# Reading an Antibody Fv Interface, One Swap at a Time

The target is a putative glyoxalase/bleomycin resistance protein/dioxygenase superfamily protein from Pseudomonadota.

Target sequence: MASVRVVGTNHTSFTVRSLDRAIALFRDGLGFEMLSKGPRDPAAIQAITGVVGGDVTIAFLQGPSHRVELIEYHAPAARGSSAPRPCDSGFAHLALDVDDMDTALVVAHEHGLGLLGAVYVIDQGPNAGRRVAYFRDDNGLTLEFLEAKA

Starting antibody Fv, heavy then light chain, each numbered sequentially: VH: EVQLLESGGGVVQPGGSLRLSCAASGFTFSKYAMNWVRQAPGRGLEWVSAIMPDGDSTYYADSVKGRFTISRDNSKNTLYLQMNSLRAEDTAVYYCAKFVGVTKKKGKYIFKSYWGQGTLVTVSS VL: DIVMTQSPLSLPVTPGEPASISCRSSQSRGPGGQVALVDWYLQKPGQSPQLLIYLVSKRFSGVPDRFSGSGSGTDFTLKISRVEAEDVGVYYCMQRVGFPYTFGQGTRLEIK

Predicted complex (target, then binder):
Amino acid sequence: MASVRVVGTNHTSFTVRSLDRAIALFRDGLGFEMLSKGPRDPAAIQAITGVVGGDVTIAFLQGPSHRVELIEYHAPAARGSSAPRPCDSGFAHLALDVDDMDTALVVAHEHGLGLLGAVYVIDQGPNAGRRVAYFRDDNGLTLEFLEAKA
Amino acid sequence: EVQLLESGGGVVQPGGSLRLSCAASGFTFSKYAMNWVRQAPGRGLEWVSAIMPDGDSTYYADSVKGRFTISRDNSKNTLYLQMNSLRAEDTAVYYCAKFVGVTKKKGKYIFKSYWGQGTLVTVSS
Amino acid sequence: DIVMTQSPLSLPVTPGEPASISCRSSQSRGPGGQVALVDWYLQKPGQSPQLLIYLVSKRFSGVPDRFSGSGSGTDFTLKISRVEAEDVGVYYCMQRVGFPYTFGQGTRLEIK
Repeated sequence: MASVRVVGTNHTSFTVRSLDRAIALFRDGLGFEMLSKGPRDPAAIQAITGVVGGDVTIAFLQGPSHRVELIEYHAPAARGSSAPRPCDSGFAHLALDVDDMDTALVVAHEHGLGLLGAVYVIDQGPNAGRRVAYFRDDNGLTLEFLEAKA
Repeated sequence: EVQLLESGGGVVQPGGSLRLSCAASGFTFSKYAMNWVRQAPGRGLEWVSAIMPDGDSTYYADSVKGRFTISRDNSKNTLYLQMNSLRAEDTAVYYCAKFVGVTKKKGKYIFKSYWGQGTLVTVSS
Repeated sequence: DIVMTQSPLSLPVTPGEPASISCRSSQSRGPGGQVALVDWYLQKPGQSPQLLIYLVSKRFSGVPDRFSGSGSGTDFTLKISRVEAEDVGVYYCMQRVGFPYTFGQGTRLEIK
């Protein structure tokens, strides 16, 4: 039996309401490095995504082991937003290992991310003893922070 | 030295307007959410409004929604509160505040919080 | 809106004795979870509020170790192990869990 060979993970992407707010979170709050920021050709956007008339600005940011793409659409005018709950089909989030949950809570709050639940101490399995929390903003991001062991 | 200096308070009639300012110095103002908190004479603290670093995400207490507008000018390190349709119950000392936030110096996390000295708004005929 | 309810509202204390102030949130983050966004402030007479405790239990820089915070679920406590004269003022808890942010009513600590 044959299958395609995945050779790596390139990036995770988020479409956000405000690109500058999302950049501030990842660069200033989470220490990611800005790699690039700029527009894209609407014809290329349509060819790739199927979105007609897509006027976008895209930023790439590099974390310690992962790259994030952040996209703001300026057109088309008819754009929606979604906030699926963790139990809804289509929900996705990005989990990041953090060195300190107290710092992560303050940073998340400063950048408009609110807890979906509470900070939880994992009590079983390979992550036992680590703190975990889910955060969501009104900008289109859902993140999970998982505190590294001391 | 960090300073938050409020101004623009005064006496105004019901239905009137005032604009409060808060001049910030000694920290990177543009990186942090900012808040207005008020305290009526002899009363407790009441959170009024917050604005995120980008200036576009704003939040209000129900008691002021539709009447007050928070804004910021990051190039001037200044926070504003436009207060319209003022009522007697808006009489208070208004504080500009940066709630606890974090910065990193020399590889170490440092937690900071700052409050101004307040400016008095009196709404009376 | 999340209501923060403090008790007592007035707390006369003899210098050198302990003091304890309770704060209860009208909302919980569920069984077994940790509520992390509760702060404590002191407003001394004629002064702006100053932060004492953040994230339920973390002492802010420069705050003496006689102050401690604790709590879980909906119940939060500020303790002063030995009250000193400079501790006089009004103590407030505040939640930053969700907008609108809300303060407790305040607890006035006075020397007997």

Both the interfaces and the shifts in binding described here come from a computer model judging structures it has itself predicted; nothing was measured.

## CDR-H3 and CDR-L1

What happens if two CDR-H3 side chains change together, heavy p.Val102Leu and heavy p.Phe111Tyr? Predicted affinity decreases, and the parent stays. In the parent, heavy Val102 and heavy Phe111 both lie against target Thr103 and Val106, on a helix. The model can't place the mutant dependably, so its new contacts are unknown. Tyrosine does bring a polar hydroxyl to a partly nonpolar contact, which may contribute, but the swaps came as a pair and neither can be blamed alone.

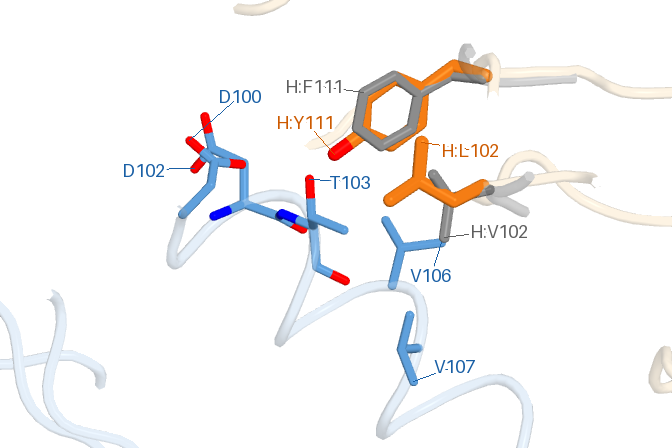
Heavy p.Val102Leu and p.Phe111Tyr laid onto the parent's pose near target Thr103 and Val106, with the old side chains gray, the new ones orange and the target's residues blue. The close-ups each come from a single predicted structure, whose polar contacts are dashed; the text follows the consensus of the predictions, so the two can differ.

Now turn to CDR-L1: what does light p.Gln34Asp do? Predicted affinity stays about the same, and the parent is kept. Light Gln34 starts with a hydrogen bond between its own backbone and that of target Val119, on a strand. In the mutant, Asp34 holds no steady contact with the target. Losing a contact without a predicted cost suggests that this one counts for little here, though the model doesn't show why.

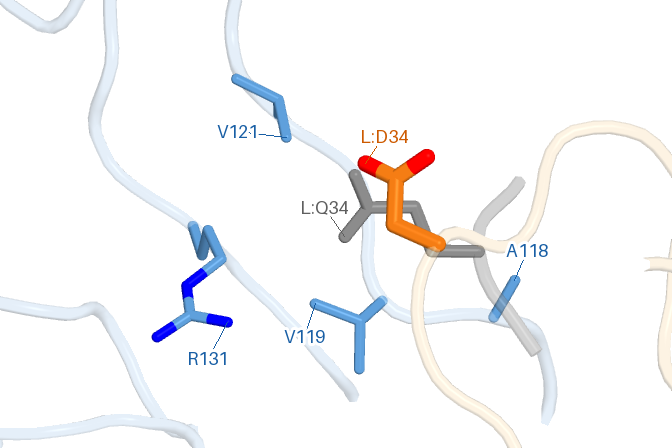
Light p.Gln34Asp, drawn with target Ala118, Val119, Val121 and Arg131.

Back in CDR-H3, how does the design respond to heavy p.Gly101Ala with heavy p.Phe111Lys? Predicted affinity decreases, so the parent remains. Heavy Gly101 makes only slight contact with target Val106 and Glu110, while heavy Phe111 rests on Thr103 and Val106. The mutant has no reliable modelled position. A charged lysine is plausibly a poor replacement for an aromatic ring beside a valine, but the alanine swap was made at the same time and the two effects can't be separated.

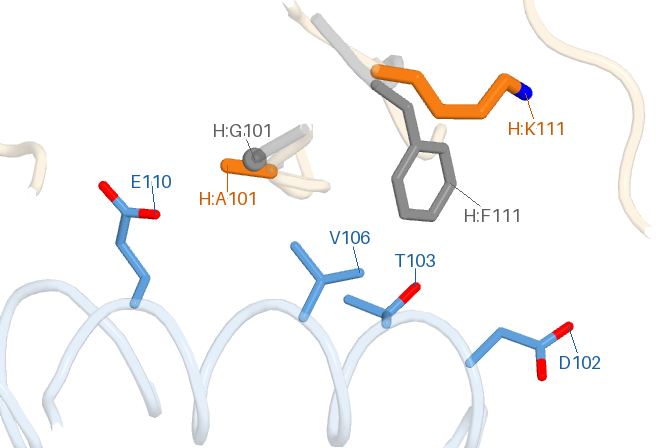
Heavy p.Gly101Ala and p.Phe111Lys laid onto the parent's pose, near target Asp102, Thr103, Val106 and Glu110.

Can CDR-L1 take two shorter side chains, light p.Arg29Asn and light p.Leu37Val? Predicted affinity decreases, and the parent carries on. Light Arg29 only grazes the target loop from Leu115 to Ala118, and light Leu37 only grazes Leu115. Such faint contacts don't explain the result, and the mutant's own placement is too uncertain to help.

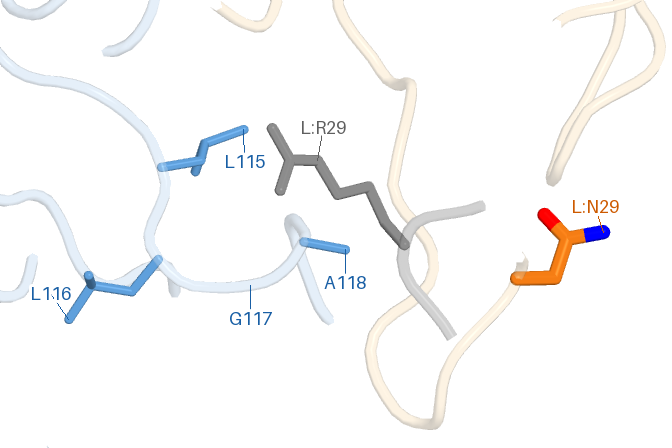
Light p.Arg29Asn laid onto the parent's pose beside target Leu115, Leu116, Gly117 and Ala118.

What if each chain changes at once, with heavy p.Phe111Trp in CDR-H3 and light p.Tyr101Arg in CDR-L3? Predicted affinity decreases, and the parent holds its place. Heavy Phe111 sits against target Thr103 and Val106; light Tyr101 both hydrogen-bonds to and packs against target His109. With no trustworthy pose for the mutant, the fate of those contacts is unclear. Arginine does remove tyrosine's aromatic ring from beside the histidine, which may matter, yet the larger tryptophan could equally be responsible.

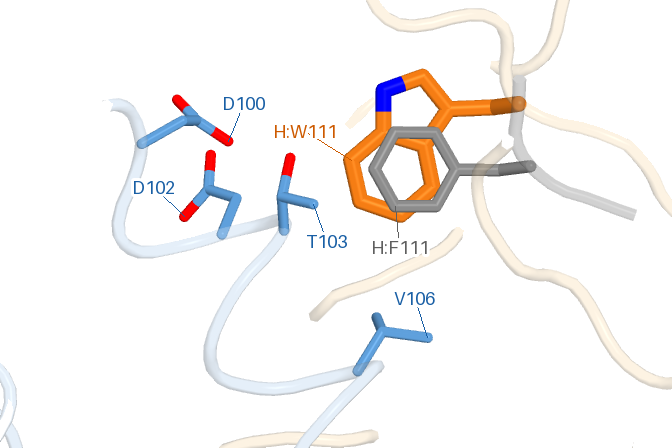
Heavy p.Phe111Trp near target Asp100, Asp102, Thr103 and Val106.

And two neighbors in CDR-L1, light p.Gly33Trp and light p.Gln34Gly? Predicted affinity decreases, and the parent is unchanged. Light Gly33 just brushes target Val119, and light Gln34 makes the backbone-to-backbone hydrogen bond to that same residue. The mutant's arrangement isn't dependable. Tryptophan is far bulkier than glycine, so crowding is a reasonable suspicion, but no single swap here tests it.

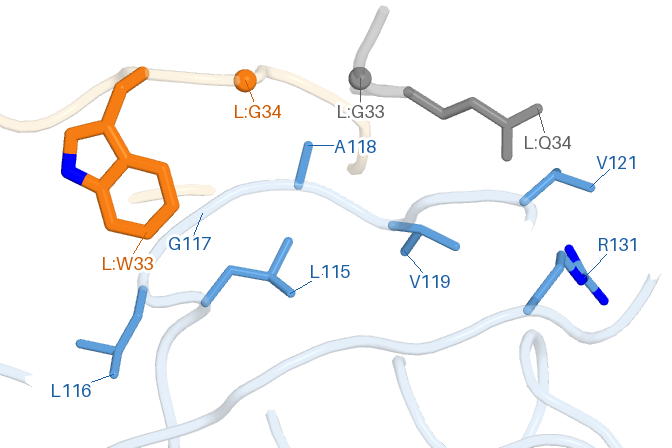
Light p.Gly33Trp and p.Gln34Gly laid onto the parent's pose around target Leu115 to Val119, Val121 and Arg131.

## CDR-H2 and CDR-H3

What does heavy p.Ser57Leu do in CDR-H2? Predicted affinity decreases, and the parent stays in place. Heavy Ser57 hydrogen-bonds to target Arg21, on a helix. The mutant's pose is uncertain, but this swap stands alone, so the drop belongs to it. The likely reason is simple: leucine's side chain is nonpolar and can't replace serine's hydrogen bond to an arginine.

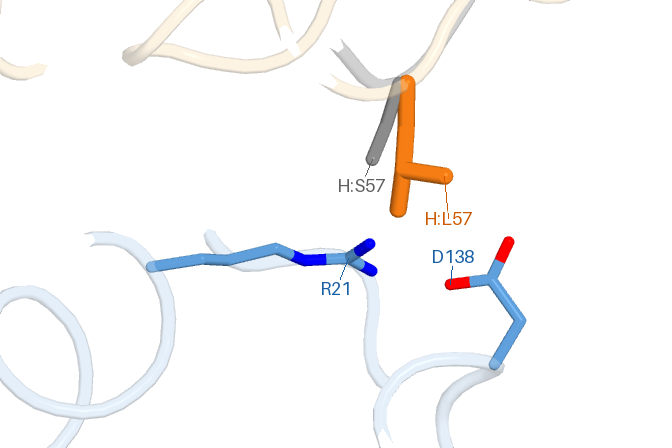
Heavy p.Ser57Leu laid onto the parent's pose, with target Arg21 and Asp138.

Heavy Val102 returns, this time by itself: what does p.Val102Gly do? Predicted affinity decreases, and the parent is retained. The valine's contacts are with target Thr103 and Val106, and the mutant can't be placed with confidence. Glycine has no side chain with which to cover those residues, which probably accounts for the loss.

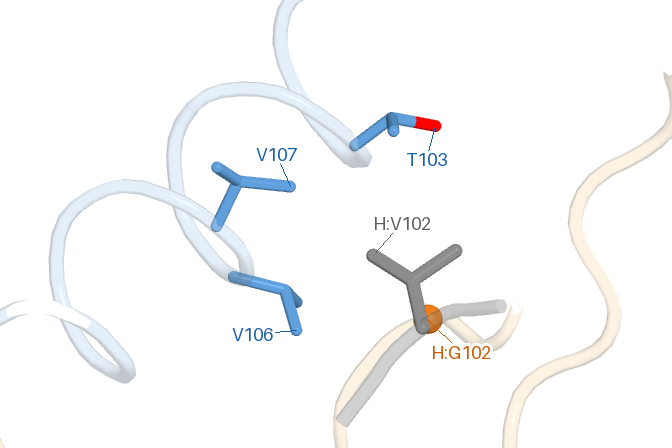
Heavy p.Val102Gly laid onto the parent's pose near target Thr103, Val106 and Val107.

What does one extra carbon do in CDR-H2, in heavy p.Asp54Glu? Predicted affinity increases, and the mutant becomes the parent. Both the old aspartate and the new glutamate pack against target Arg21. Nearby, heavy Asp56 gains a hydrogen bond to target Ser18. The negative charge is kept beside a positive arginine, and the longer side chain may simply suit that neighbor better.

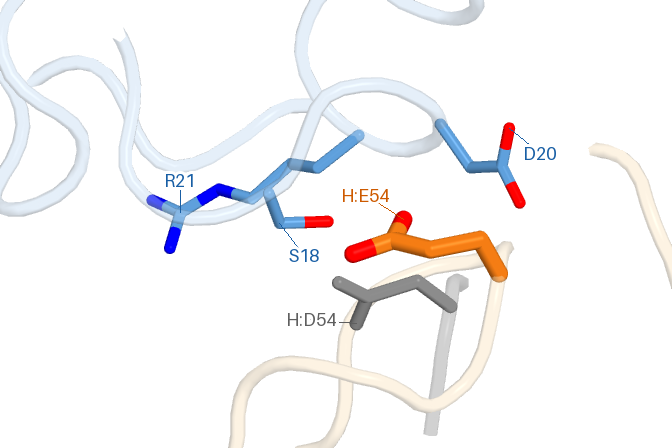
Heavy p.Asp54Glu beside target Ser18, Asp20 and Arg21.

Next, what does heavy p.Tyr109Arg do in CDR-H3? Predicted affinity increases, and this mutant is the new parent. The tyrosine hydrogen-bonds to target Asp99 and packs on Asp99 and Thr103. The arginine instead forms a salt bridge with Asp99 and keeps the packing on Thr103. On the light chain, Gln34 now packs on Val119 and Ala36 on Leu105, while Arg96 loses a backbone hydrogen bond to His109. Pairing opposite charges is the likeliest source of the gain.

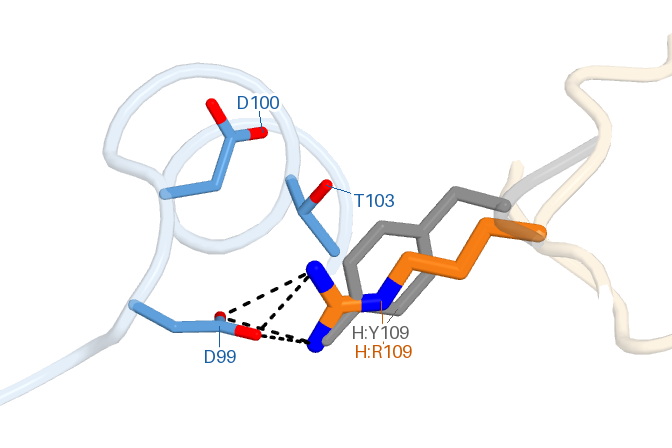
Heavy p.Tyr109Arg near target Asp99, Asp100 and Thr103.

## CDR-H1, CDR-H2 and CDR-L1

What follows from trading a large aromatic for a small polar residue in CDR-H1, heavy p.Tyr32Ser? Predicted affinity increases, and the swap is carried forward. Heavy Tyr32 packs on target Glu110; Ser32 hardly reaches it. Yet heavy Lys98 now forms a salt bridge with Glu110, and heavy Ala33 packs there too. The light-chain packing of Gln34 on Val119 and Ala36 on Leu105 disappears. Perhaps the smaller serine leaves room for the lysine, whose charge suits a glutamate.

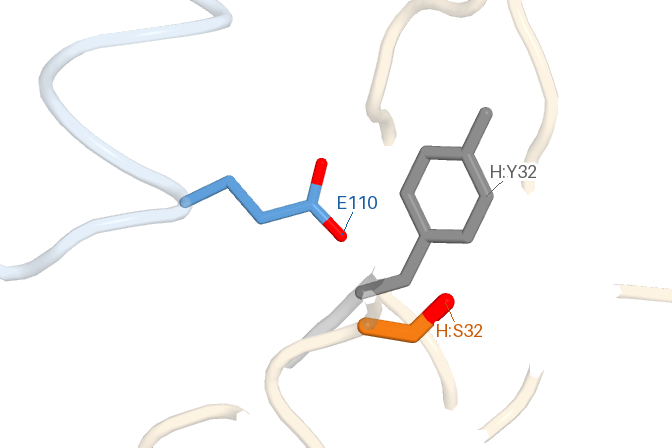
Heavy p.Tyr32Ser beside target Glu110.

What do heavy p.Met52Leu, in CDR-H2, and light p.Ala36Tyr, in CDR-L1, do together? Predicted affinity increases, and both swaps join the parent. Heavy Met52 packs on target His111 and Gly112; Leu52 keeps those and adds Arg21. Light Ala36 scarcely meets Leu105 and Val119, whereas Tyr36 packs on both and hydrogen-bonds to Arg131. Light Val35 also gains packing on Leu115. Heavy Asp56 loses its hydrogen bond to Ser18, but also its unfavorable closeness to the like-charged Asp20. Tyrosine's greater size and its hydroxyl fit the new light-chain contacts, though the credit can't be divided between the swaps.

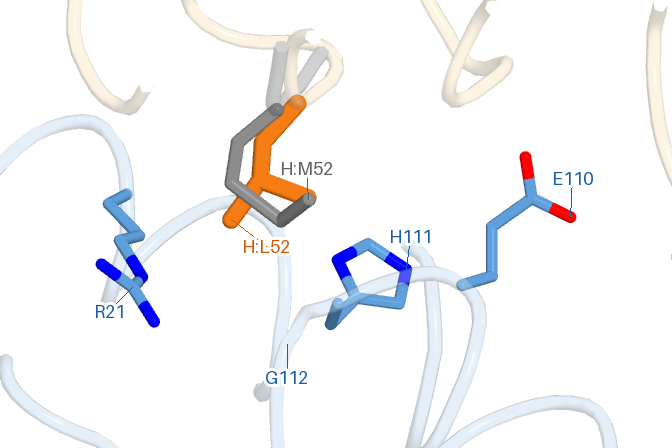
Heavy p.Met52Leu near target Arg21, Glu110, His111 and Gly112.

How does light p.Arg29Met, on its own in CDR-L1, compare with this parent? Predicted affinity decreases, and the parent stands. By now, the side chain of light Arg29 hydrogen-bonds to the backbone of target Leu115 and Gly117 and packs on Gly117. Met29 packs on Ala118 instead. Light Leu37 gains packing on Leu105, but Val35 loses Leu115 and Tyr36 loses its hydrogen bond to Arg131. Methionine's uncharged, nonpolar end can't replace arginine's hydrogen bonds, a probable cause of the drop.

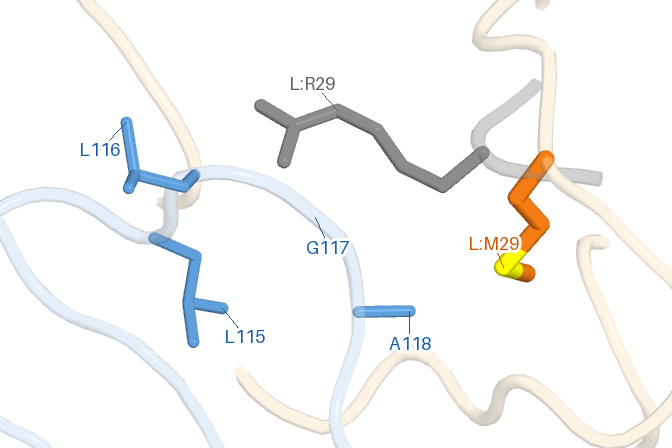
Light p.Arg29Met beside target Leu115, Leu116, Gly117 and Ala118.

## CDR-L2 and CDR-L3

What does a ring do in CDR-L2, in light p.Leu55Phe? Predicted affinity decreases sharply, and the parent is kept. Light Leu55 packs on target Asp102, Leu105 and Val106; Phe55 keeps the last two and exchanges Asp102 for His109. Heavy Phe111 gains packing on Asp102 and Thr103. Against that, heavy Lys31 loses a salt bridge with Asp28, heavy Leu52 its packing on His111, and light Arg29 its hydrogen bond to the backbone of Leu115. Phenylalanine's extra bulk may disturb the wider fit.

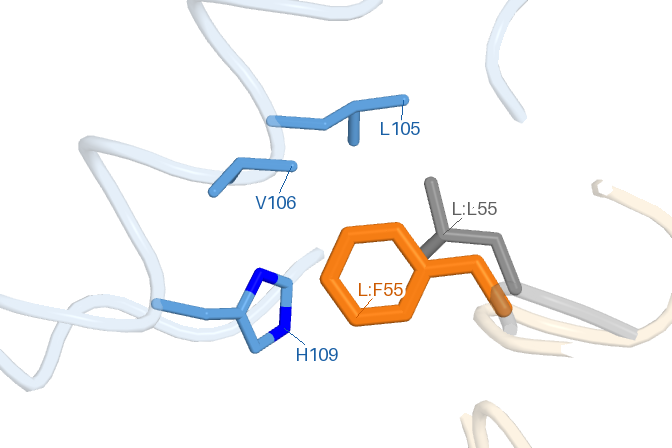
Light p.Leu55Phe, with the old binder laid onto the new pose, near target Leu105, Val106 and His109.

And in CDR-L3, what does light p.Arg96Ser do? Predicted affinity decreases, and the parent remains. Light Arg96 hydrogen-bonds to and packs on target His109. Ser96 still packs there, but its hydrogen bond now comes from its backbone. Light Leu37 gains packing on His109, while Arg29 loses its hydrogen bond to the backbone of Gly117 and its packing there, and Gln34 loses its backbone bond to Val119. Serine's much shorter side chain probably offers less than arginine's.

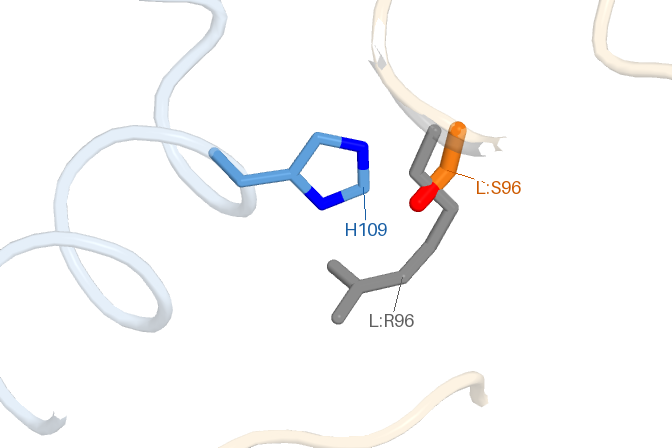
Light p.Arg96Ser beside target His109.

## The whole complex

The best design overall is therefore the parent that entered the last two comparisons. It carries heavy p.Tyr32Ser, p.Met52Leu, p.Asp54Glu and p.Tyr109Arg, and light p.Ala36Tyr. Its predicted affinity is far higher than the starting design's.

Final antibody Fv, heavy then light chain: VH: EVQLLESGGGVVQPGGSLRLSCAASGFTFSKSAMNWVRQAPGRGLEWVSAILPEGDSTYYADSVKGRFTISRDNSKNTLYLQMNSLRAEDTAVYYCAKFVGVTKKKGKRIFKSYWGQGTLVTVSS VL: DIVMTQSPLSLPVTPGEPASISCRSSQSRGPGGQVYLVDWYLQKPGQSPQLLIYLVSKRFSGVPDRFSGSGSGTDFTLKISRVEAEDVGVYYCMQRVGFPYTFGQGTRLEIK

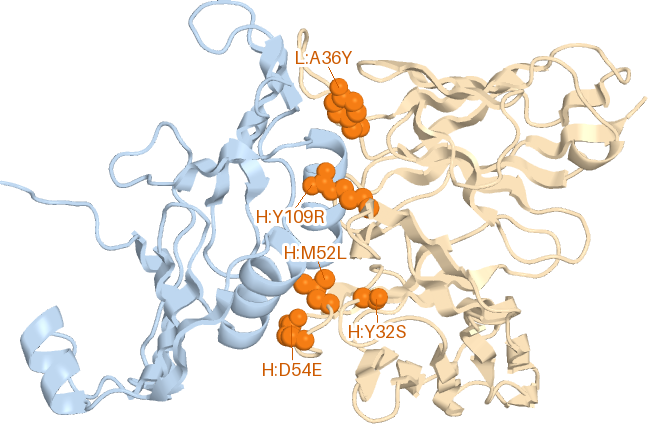
The whole final complex, with the target pale blue, the binder pale orange, and the side chains that differ from the start shown as orange spheres.

## What this target wants from a binder

The predictions favor charges that answer the target's own. Heavy Arg109 meets Asp99, heavy Lys98 meets Glu110, and heavy Glu54 lies against Arg21. Heavy Lys31 with Asp28 and light Lys58 with Asp102 fit the same pattern, though neither was varied. At heavy 32, small serine is favored over tyrosine.

Polar side chains are favored at heavy 57, where serine reaches Arg21, and at light 29 and 96, where arginine reaches the 115–117 loop and His109. Nonpolar replacements at heavy 57 and light 29, and a short serine at light 96, are best avoided.

Against the helix around Thr103 to Val106, the predictions favor keeping valine at heavy 102, certainly over glycine, and leucine over phenylalanine at light 55. Phenylalanine at heavy 111 looks like the safe choice, but every alternative came with a second swap. The same doubt covers light Tyr101, and the benefit of heavy Leu52 and light Tyr36, which arrived together. Light 34 tolerates aspartate; its glycine version was tried only beside a bulky tryptophan at 33, a pairing to avoid.